The target is a bacterial MOSC domain-containing protein.

Target sequence: MTTTIFKINVKPDTPGEVGLPKIPVEKVMISKWGLDGDYNRFRKQKKKNDADMAVMILSIDVLDALNNEGWPVKPGDLGENLTLSNIDYSIIKIGDRINIGEVSLEISLICDPCTNLNNLPYVGKEKSTSFIKTLMKRRGWYARVLKSGKISVGDSATLIQAQ

Starting binder, 86 residues: MSEKYKEKYHELAIVIKALVDDQGEEEFEKFFKENGFDVEVAREFIEKDYNFSDFYKDYGGKLNLSEESLDKLIEKLYKKLEENNQ

Backbone model:
């Protein structure tokens, strides 16, 4: 089974809006600071080591599982830039690399659930606690960009485990 | 120590951050104090940036919670988060 880019999602910089889903694009340029045209709160807020949170990745399997639990999540809803298919979360660890053509990413951090997700219409403040609970360790990873380049939906991705 | 126990500390950190974001630092500090914890530990944690996976390493000894007490604290925090007291 080949890991594949299922969706590429970006959010234009729209101040005052949080928790709005990222929207799909067919292709994008990735540089050291993330995807072109993408709002990145760490870069916007000038957080220390914001390059470590340049790209967020998530497996489509997580979205499918959440839908089976009654959460109507779609690609981009959890803030992920890359929705991947055919990737096994149980073997991914910090320091692993994901190569997509000329692009090389390195897993840097676990992406934790947060209250910004309350802006999703099916969550709100009322269901915030339930959503945080079910997302524990399921929201995916952040990655830093080691090599820049273009990517497209349908591209193959290769996981390379750290030594 | 068990990996599940360390994972609960990671969850604790996430729920604290959620409470602070929702209800503010003063409300969290009040909650922490009322539950018998050192407010200075709460302030240090609130100021930390990112990487909640290290929370157990930094604060496990300072909080010194049994597994049962940790579970109960997490539940109290979730309940406080649901109360919407703004």
């Amino acid at each position: 089974m080949t890991t594949t880019i299922f969706k590429i999602n970006v959010k234009p910089d729209t101040p005052g809006e949080v928790g709005l889903p990222k929207i799909p694009v067919e292709k994008v340029m990735i540089s050291k600071w993330g995807l072109d045209g993408d709002y990145n709160r760490f870069r916007k807020q000038k957080k220390k080591n914001d390059a470590d949170m340049a790209v967020m990745i998530l497996s489509i399997d997580v979205l499918d599982a959440l839908n089976n639990e009654g959460w109507p999540v779609k690609p981009g809803d959890l803030g992920e830039n890359l929705t991947l298919s055919n990737i096994d979360y149980s073997i991914i660890k910090i320091g692993d690399r994901i190569n997509i053509g000329e692009v090389s990413l390195e897993i840097s951090l676990i992406c934790d659930p947060c209250t910004n997700l309350n802006n999703l219409p099916y969550v709100g403040k009322e269901k915030s606690t339930s959503f945080i609970k079910t997302l524990m360790k399921r929201r995916g990873w952040y990655a830093r960009v080691l090599k820049s380049g273009k990517i497209s939906v349908g591209d193959s991705a290769t996981l390379i485990q750290a030594q | 120590m068990s990996e599940k126990y360390k994972e609960k500390y990671h969850e604790l950190a996430i729920v604290i951050k959620a409470l602070v974001d929702d209800q503010g630092e003063e409300e969290f500090e009040k909650f922490f104090k009322e539950n018998g914890f050192d407010v200075e530990v709460a302030r240090e944690f609130i100021e930390k940036d990112y990487n909640f996976s290290d929370f157990y390493k930094d604060y496990g000894g300072k909080l010194n919670l049994s597994e049962e007490s940790l579970d109960k604290l997490i539940e109290k925090l979730y309940k406080k988060l649901e109360e919407n007291n703004q």

Every structure and every binding outcome described here was computed, not measured in an experiment.

## Trial 1: E11F + D49Q

The first trial paired two substitutions, E11F in helix 1 and D49Q in a loop of the binder, and the variant ranked lower than the parent, the starting design. In the parent, the binder's Glu11 lay against the target's Met136, and its Asp49 formed a salt bridge with the target's Lys47. The variant could not be placed reliably on the target, so its new contacts cannot be read. One plausible factor is charge: neither Phe nor Gln can form a salt bridge with a lysine. The two effects cannot be separated, and the parent was kept.

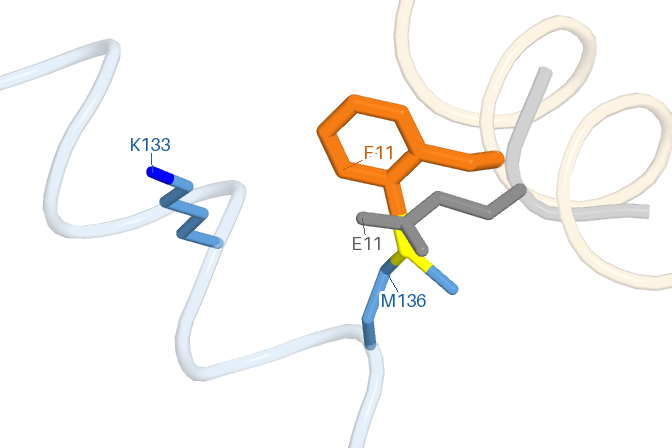
E11F in close-up, with the old side chain in gray, the new one in orange and target residues Lys133 and Met136 in blue. Here and below, any dashes link polar atoms that lie close in one sampled model; the discussion ignores those that don't recur across predictions.

## Trial 2: H10R + F52A

This trial combined H10R in helix 1 with F52A in helix 4. The variant scored above the parent, and both substitutions were carried forward. His10 had rested on the target's Asp112 and hydrogen-bonded to it; Arg10 formed a salt bridge with the same residue, although it also came near the like-charged Arg139. Position 52 touched Asp112 only lightly before and after. Elsewhere, the binder's Glu7 switched its salt bridge from Lys137 to Arg139, Asn85 settled against Glu126, and Asn51 lost its packing on Leu109. A full positive charge facing an aspartate probably helped, but F52A came along with it, so the credit stays shared.

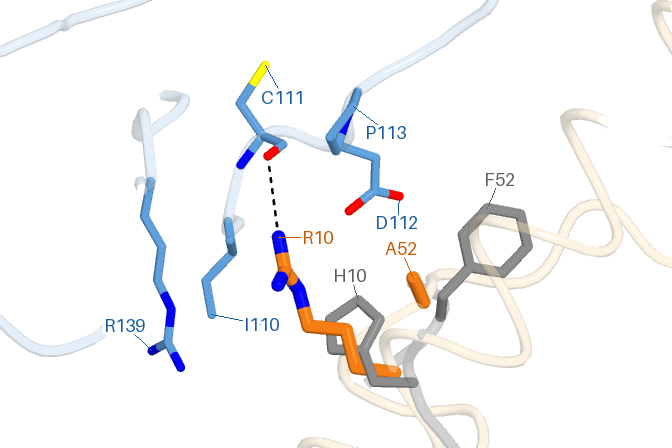
H10R and F52A, drawn with target residues Ile110, Cys111, Asp112, Pro113 and Arg139.

## Trial 3: D49T

Here a single loop substitution, D49T, was made in the new parent, and predicted affinity was lower. Asp49 had formed a salt bridge with the target's Lys47. Thr49 rested on neighboring Lys46 instead. Threonine is polar but uncharged, so the likely cost was the lost charge pairing. The parent kept its aspartate.

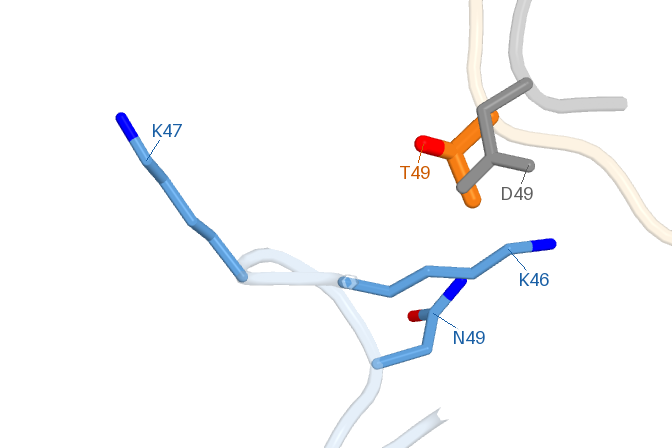
D49T, drawn with target residues Lys46, Lys47 and Asn49.

## Trial 4: R10F + E11D

Two neighbors in helix 1 changed together, R10F and E11D, and the variant ranked far lower than the parent. Before the change, Arg10 held its salt bridge with the target's Asp112 and Glu11 packed against Met136. No trustworthy pose came out for the variant, which leaves the new contacts unknown. Phenylalanine cannot pair with Asp112's charge, and this may have contributed. How much the shorter Asp11 mattered is unresolved. Neither substitution was kept.

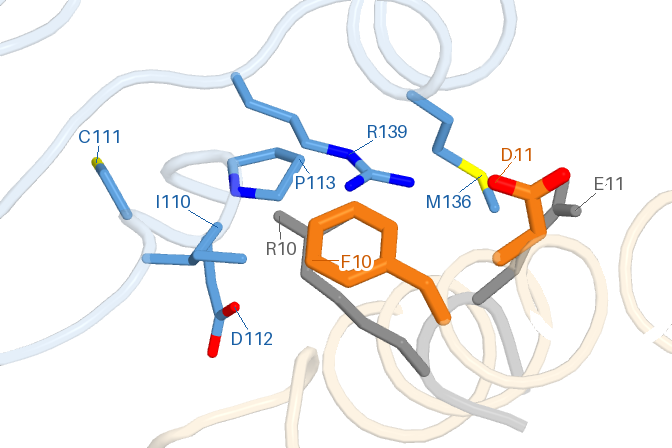
R10F and E11D, drawn with target residues Ile110, Cys111, Asp112, Pro113, Met136 and Arg139.

## Trial 5: E11Y + N51D

E11Y in helix 1 was joined by N51D in the loop before helix 4, and the pair scored far below the parent. Glu11 had packed on the target's Met136, while Asn51 had only grazed Leu109. Again the modelled placement was too uncertain to compare contacts. Since Asn51 had so little contact to lose, the change at position 11 may have weighed more, but this pair alone cannot show it. The parent was unchanged.

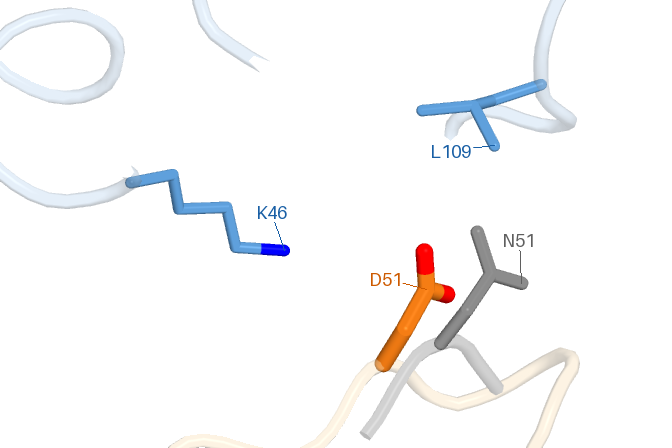
N51D, drawn with target residues Lys46 and Leu109.

## Trial 6: N85E

The substitution N85E, near the end of helix 5, was tested alone. It ranked higher than the parent and was carried forward. Asn85 had packed against the target's Lys125 and Glu126. Glu85 kept both contacts and added hydrogen bonds to Thr129 and to that residue's backbone. Those extra bonds, along with a negative charge beside Lys125, probably account for the gain. With nothing else altered, the credit belongs to this position.

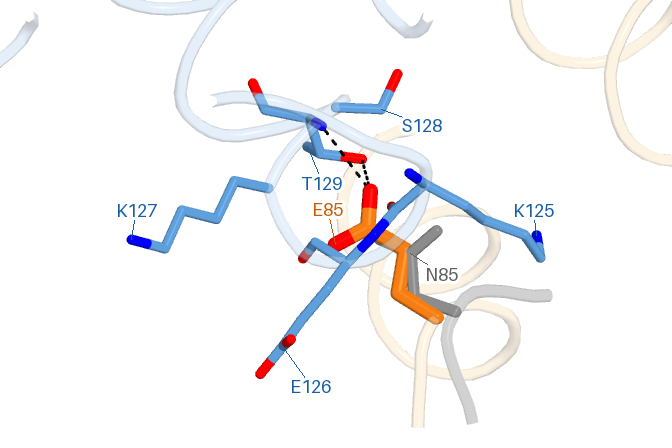
N85E, drawn with target residues Lys125, Glu126, Lys127, Ser128 and Thr129.

## Trial 7: R10I + D21Y

Both substitutions in this trial, R10I and D21Y, fell in helix 1, and predicted affinity was far lower. In the parent, Arg10 bridged to the target's Asp112 and hydrogen-bonded to the backbone of Cys111, while Asp21 hydrogen-bonded to Thr115. Ile10 only brushed Asp112 and Arg139. Tyr21 moved over to Asn116 and Asn118, and the binder's Ile14 lost its packing on Asp112. Two polar anchors were thus removed at once, a likely reason for the drop, though their shares are unknown. The parent stood.

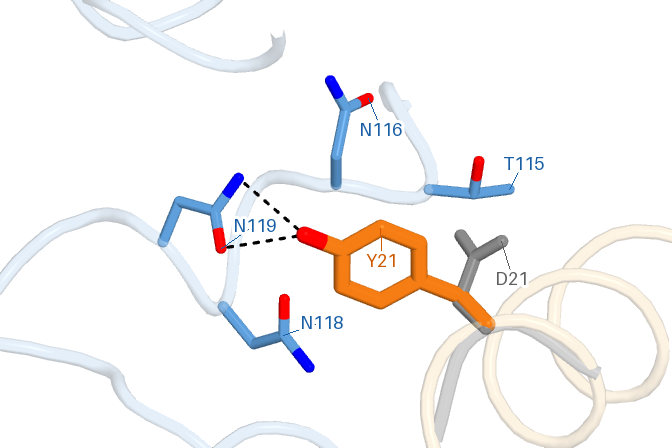
D21Y, with the old binder laid onto the new pose and target residues Thr115, Asn116, Asn118 and Asn119 drawn.

## Trial 8: E7L + L81M

E7L in helix 1 was combined with L81M in helix 5, and the variant scored below the parent. Glu7 had formed a salt bridge with the target's Arg139; Leu7 made no lasting contact. At position 81, leucine had packed on Thr129, whereas methionine packed on Ile132. An uncharged leucine cannot pair with arginine, so the loss at position 7 is the simpler explanation, although L81M may have added to it. Both original residues stayed in the parent.

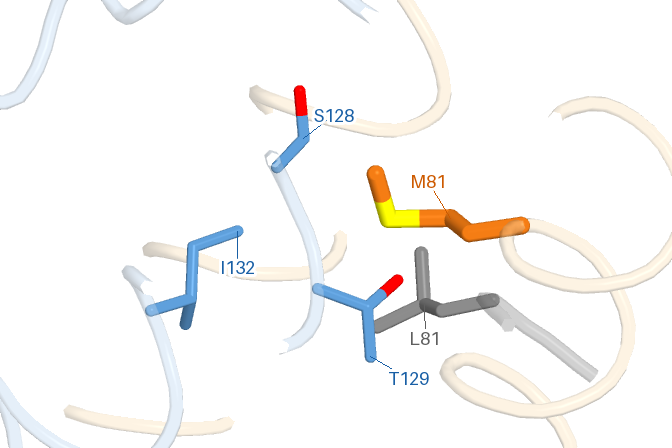
L81M, drawn with target residues Ser128, Thr129 and Ile132.

## Trial 9: D49G

D49G was tested alone in the loop and ranked level with the parent. In this parent's model, Asp49 no longer held a steady contact with the target, and Gly49 made none either. The whole pose shifted somewhat, and the binder's Arg10 gained packing on Ile110. With no contact to lose at position 49, a flat result is reasonable. The substitution was not carried forward.

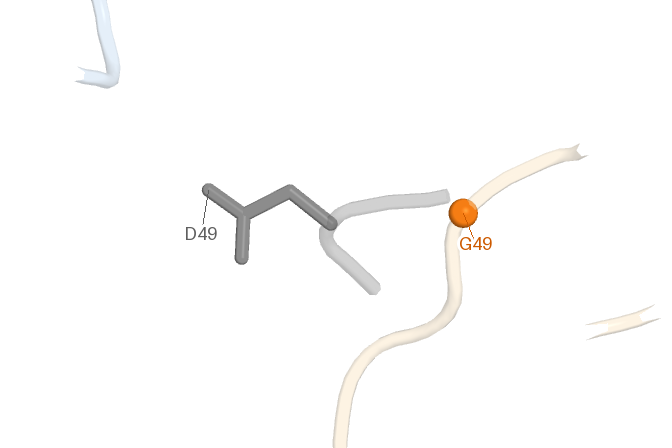
D49G, with no target residue close enough to be drawn.

## Trial 10: E11L + L81F

This trial joined E11L in helix 1 to L81F in helix 5, and the result ranked far below the parent. Glu11 had packed on the target's Met136 and Leu81 on Thr129. The variant's pose was not dependable, so where the new side chains went is unknown. Phe81 is bulkier than leucine and may have fitted poorly, while Leu11 gave up a charge. The trial cannot divide the blame, and the parent remained.

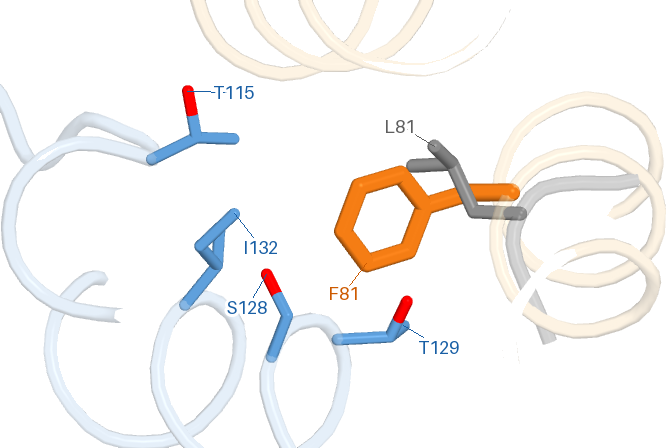
L81F, laid onto the earlier design's pose, with target residues Thr115, Ser128, Thr129 and Ile132 drawn.

## Trial 11: E11Y

E11Y returned, this time without a partner, and predicted affinity was far lower than the parent's. Tyr11 still packed on the target's Met136, just as Glu11 had. The binder's Ala18 even gained packing on Ile132, and Tyr78 on Met136, but Asp22 lost its salt bridge with Lys125. Keeping the Met136 contact was evidently not enough. Tyrosine is bulkier than glutamate and carries no charge, which may have disturbed the surrounding fit. Glu11 stayed.

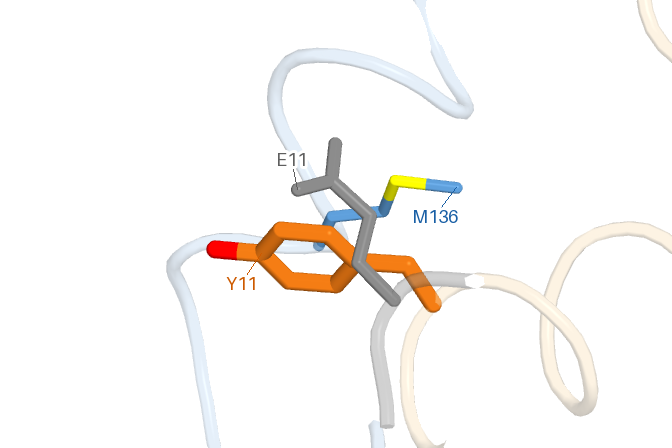
E11Y, drawn with target residue Met136.

## Trial 12: Y5K + E47K

Y5K in helix 1 and E47K in helix 3 were introduced together. The variant ranked higher than the parent, and both lysines were carried forward. Neither position had a steady contact with the target before or after, so the contacts do not explain the improvement. Nor can the trial tell which lysine mattered.

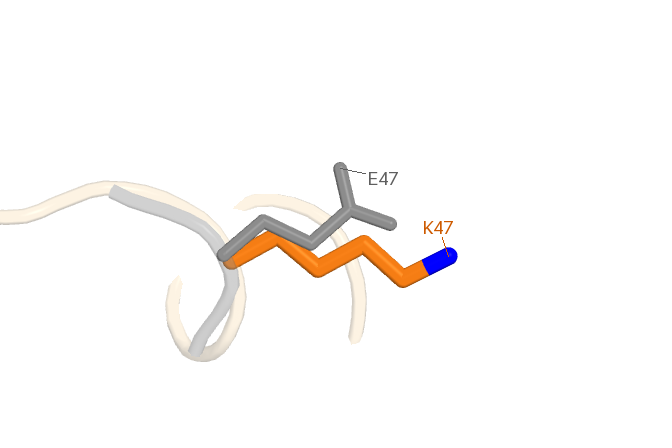
E47K, with no target residue close enough to be drawn.

## Trial 13: N51E + D54Q

N51E in the loop and D54Q in helix 4 were tried together, and the pair scored below the parent. Asn51 had barely met the target's Leu109; Glu51 instead packed on Tyr142 and hydrogen-bonded to it. Gln54 packed on Leu109, where Asp54 had made no steady contact, and the binder's Ser53 hydrogen-bonded to the backbone of Ile110. Against these gains, Ile14 lost its packing on Pro113. That loss of greasy contact may have counted, but the contacts as a whole do not clearly explain the result. The parent was retained.

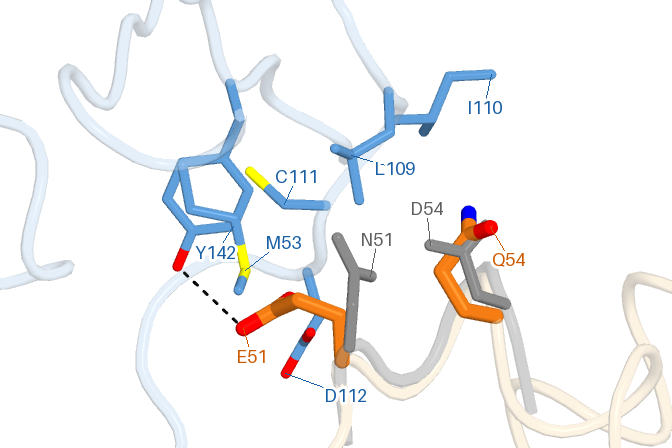
N51E and D54Q, with the old binder laid onto the new pose and target residues Met53, Leu109, Ile110, Cys111, Asp112 and Tyr142 drawn.

## Trial 14: D49G

D49G was repeated in the newer parent, which now carried Y5K and E47K, and this time it ranked lower. Position 49 again lacked a steady target contact with either residue. What changed lay elsewhere: the binder's Glu7 lost its salt bridge with Arg139, and Arg10 no longer sat near that same arginine. The lost salt bridge may explain the drop, but why a loop glycine should cause it is unclear. Asp49 was kept.

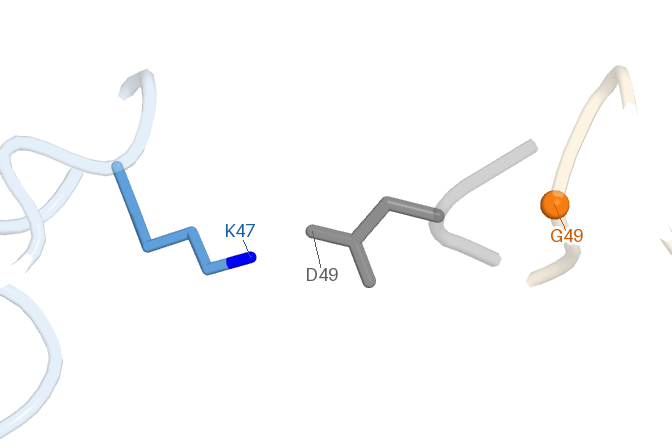
D49G, drawn with target residue Lys47.

## Trial 15: E75A + N84E

Two helix 5 substitutions, E75A and N84E, were made together, and predicted affinity fell far below the parent's. Glu75 had only skimmed the target's Lys133, and Asn84 had only skimmed Lys125. Ala75 and Glu84 made no steady contact at all. Losing a negative charge near Lys133 may have hurt, but such faint contacts do not account for so large a drop. The parent was unchanged.

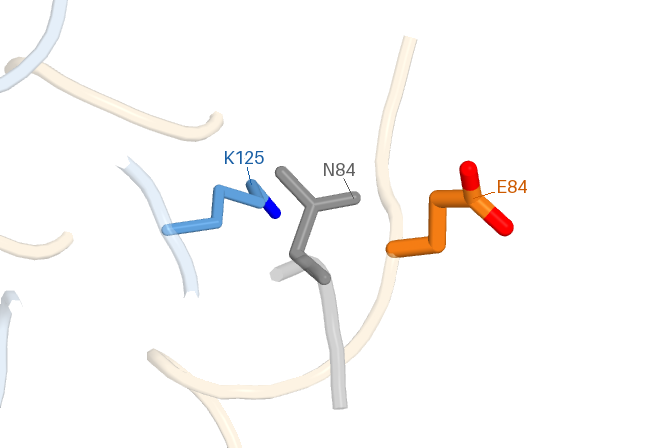
N84E, with the old binder laid onto the new pose and target residue Lys125 drawn.

## Trial 16: E7D + V15L

E7D and V15L, both in helix 1, were combined. The variant scored above the parent, and both were carried forward. Glu7 had bridged to the target's Arg139; Asp7 bridged to Lys137 and packed on it. Val15 had scarcely met Met136, while the longer Leu15 packed on it, and the binder's Leu81 gained packing on Thr129. There were losses too: Arg10's salt bridge with Asp112 and Glu82's with Lys133. Better coverage of greasy Met136 probably helped, but the two substitutions were never separated.

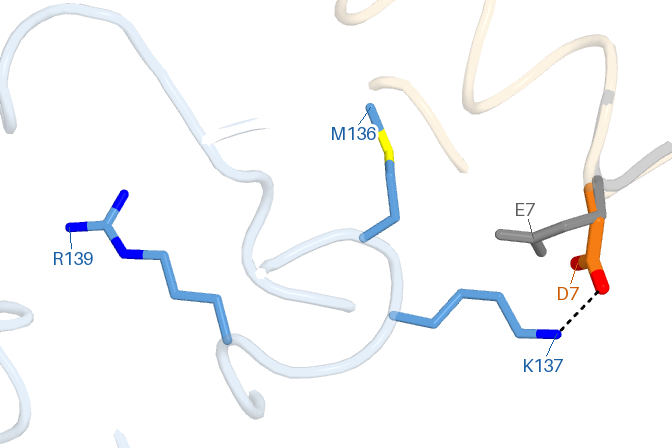
E7D, drawn with target residues Met136, Lys137 and Arg139.

## Trial 17: D49W + S53W

D49W in the loop and S53W at the start of helix 4 brought in two tryptophans, and the variant ranked below the parent. Asp49 had regained its salt bridge with the target's Lys47, and Ser53 had lightly touched Ile110. Neither tryptophan held a steady contact. Arg10 recovered its salt bridge with Asp112 and packed on Ile110, yet this did not make up the difference. Tryptophan cannot replace aspartate's charge beside a lysine, a likely part of the loss. The parent stayed in place.

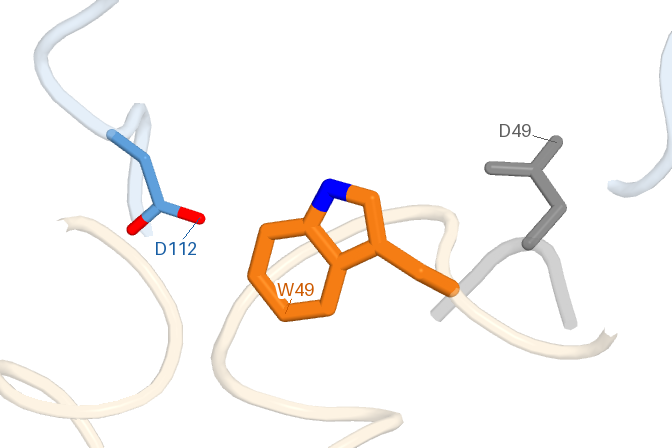
D49W, with the old binder laid onto the new pose and target residue Asp112 drawn.

## The final design

The best design overall was the parent that emerged from trial 16, carrying Y5K, E7D, H10R, V15L, E47K, F52A and N85E. It ranked far higher than the starting design, by prediction only; whether it binds is unknown.

Final binder: MSEKKKDKYRELAILIKALVDDQGEEEFEKFFKENGFDVEVAREFIKKDYNASDFYKDYGGKLNLSEESLDKLIEKLYKKLEENEQ

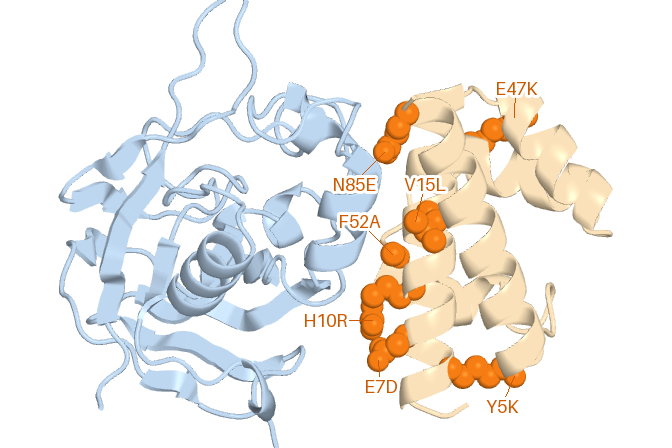
The whole final complex, with the target in pale blue, the binder in pale orange and the side chains that differ from the start as orange spheres.

## What this target wants from a binder

The predictions favor a binder whose helices 1 and 5 carry most of the interface, with acidic side chains facing the target's many lysines. Glu85 is the clearest case, since N85E improved the ranking alone. An acid at position 7 also looks useful: Asp7 pairs with Lys137 in the final model, though E7D and E7L were each tested with a partner. Asp22 pairs with Lys125 and was never varied.

Glu11 is best left alone. Tyrosine there was strongly unfavorable by itself, and phenylalanine, leucine and aspartate all appeared in losing pairs. Asp49 also deserves keeping: threonine lost alone, glycine was neutral once and worse once, and glutamine and tryptophan lost in company.

Greasy side chains suit the area around Met136 and Pro113, where Ile14 and Leu15 pack, and Leu81 fits against Thr129. Methionine and phenylalanine at 81 came only in losing pairs, so the case for leucine is suggestive. Arginine at position 10 was favored over histidine, and phenylalanine and isoleucine lost there, always alongside other changes. Its salt bridge with Asp112 is absent from the final model, so that contact may not be essential.

What to avoid, on these predictions, is trading charged or polar contact residues for large greasy or aromatic ones, or judging a design by its number of contacts. Trial 13 gained contacts and ranked lower, while the lysines at 5 and 47 came with a gain that no contact explains.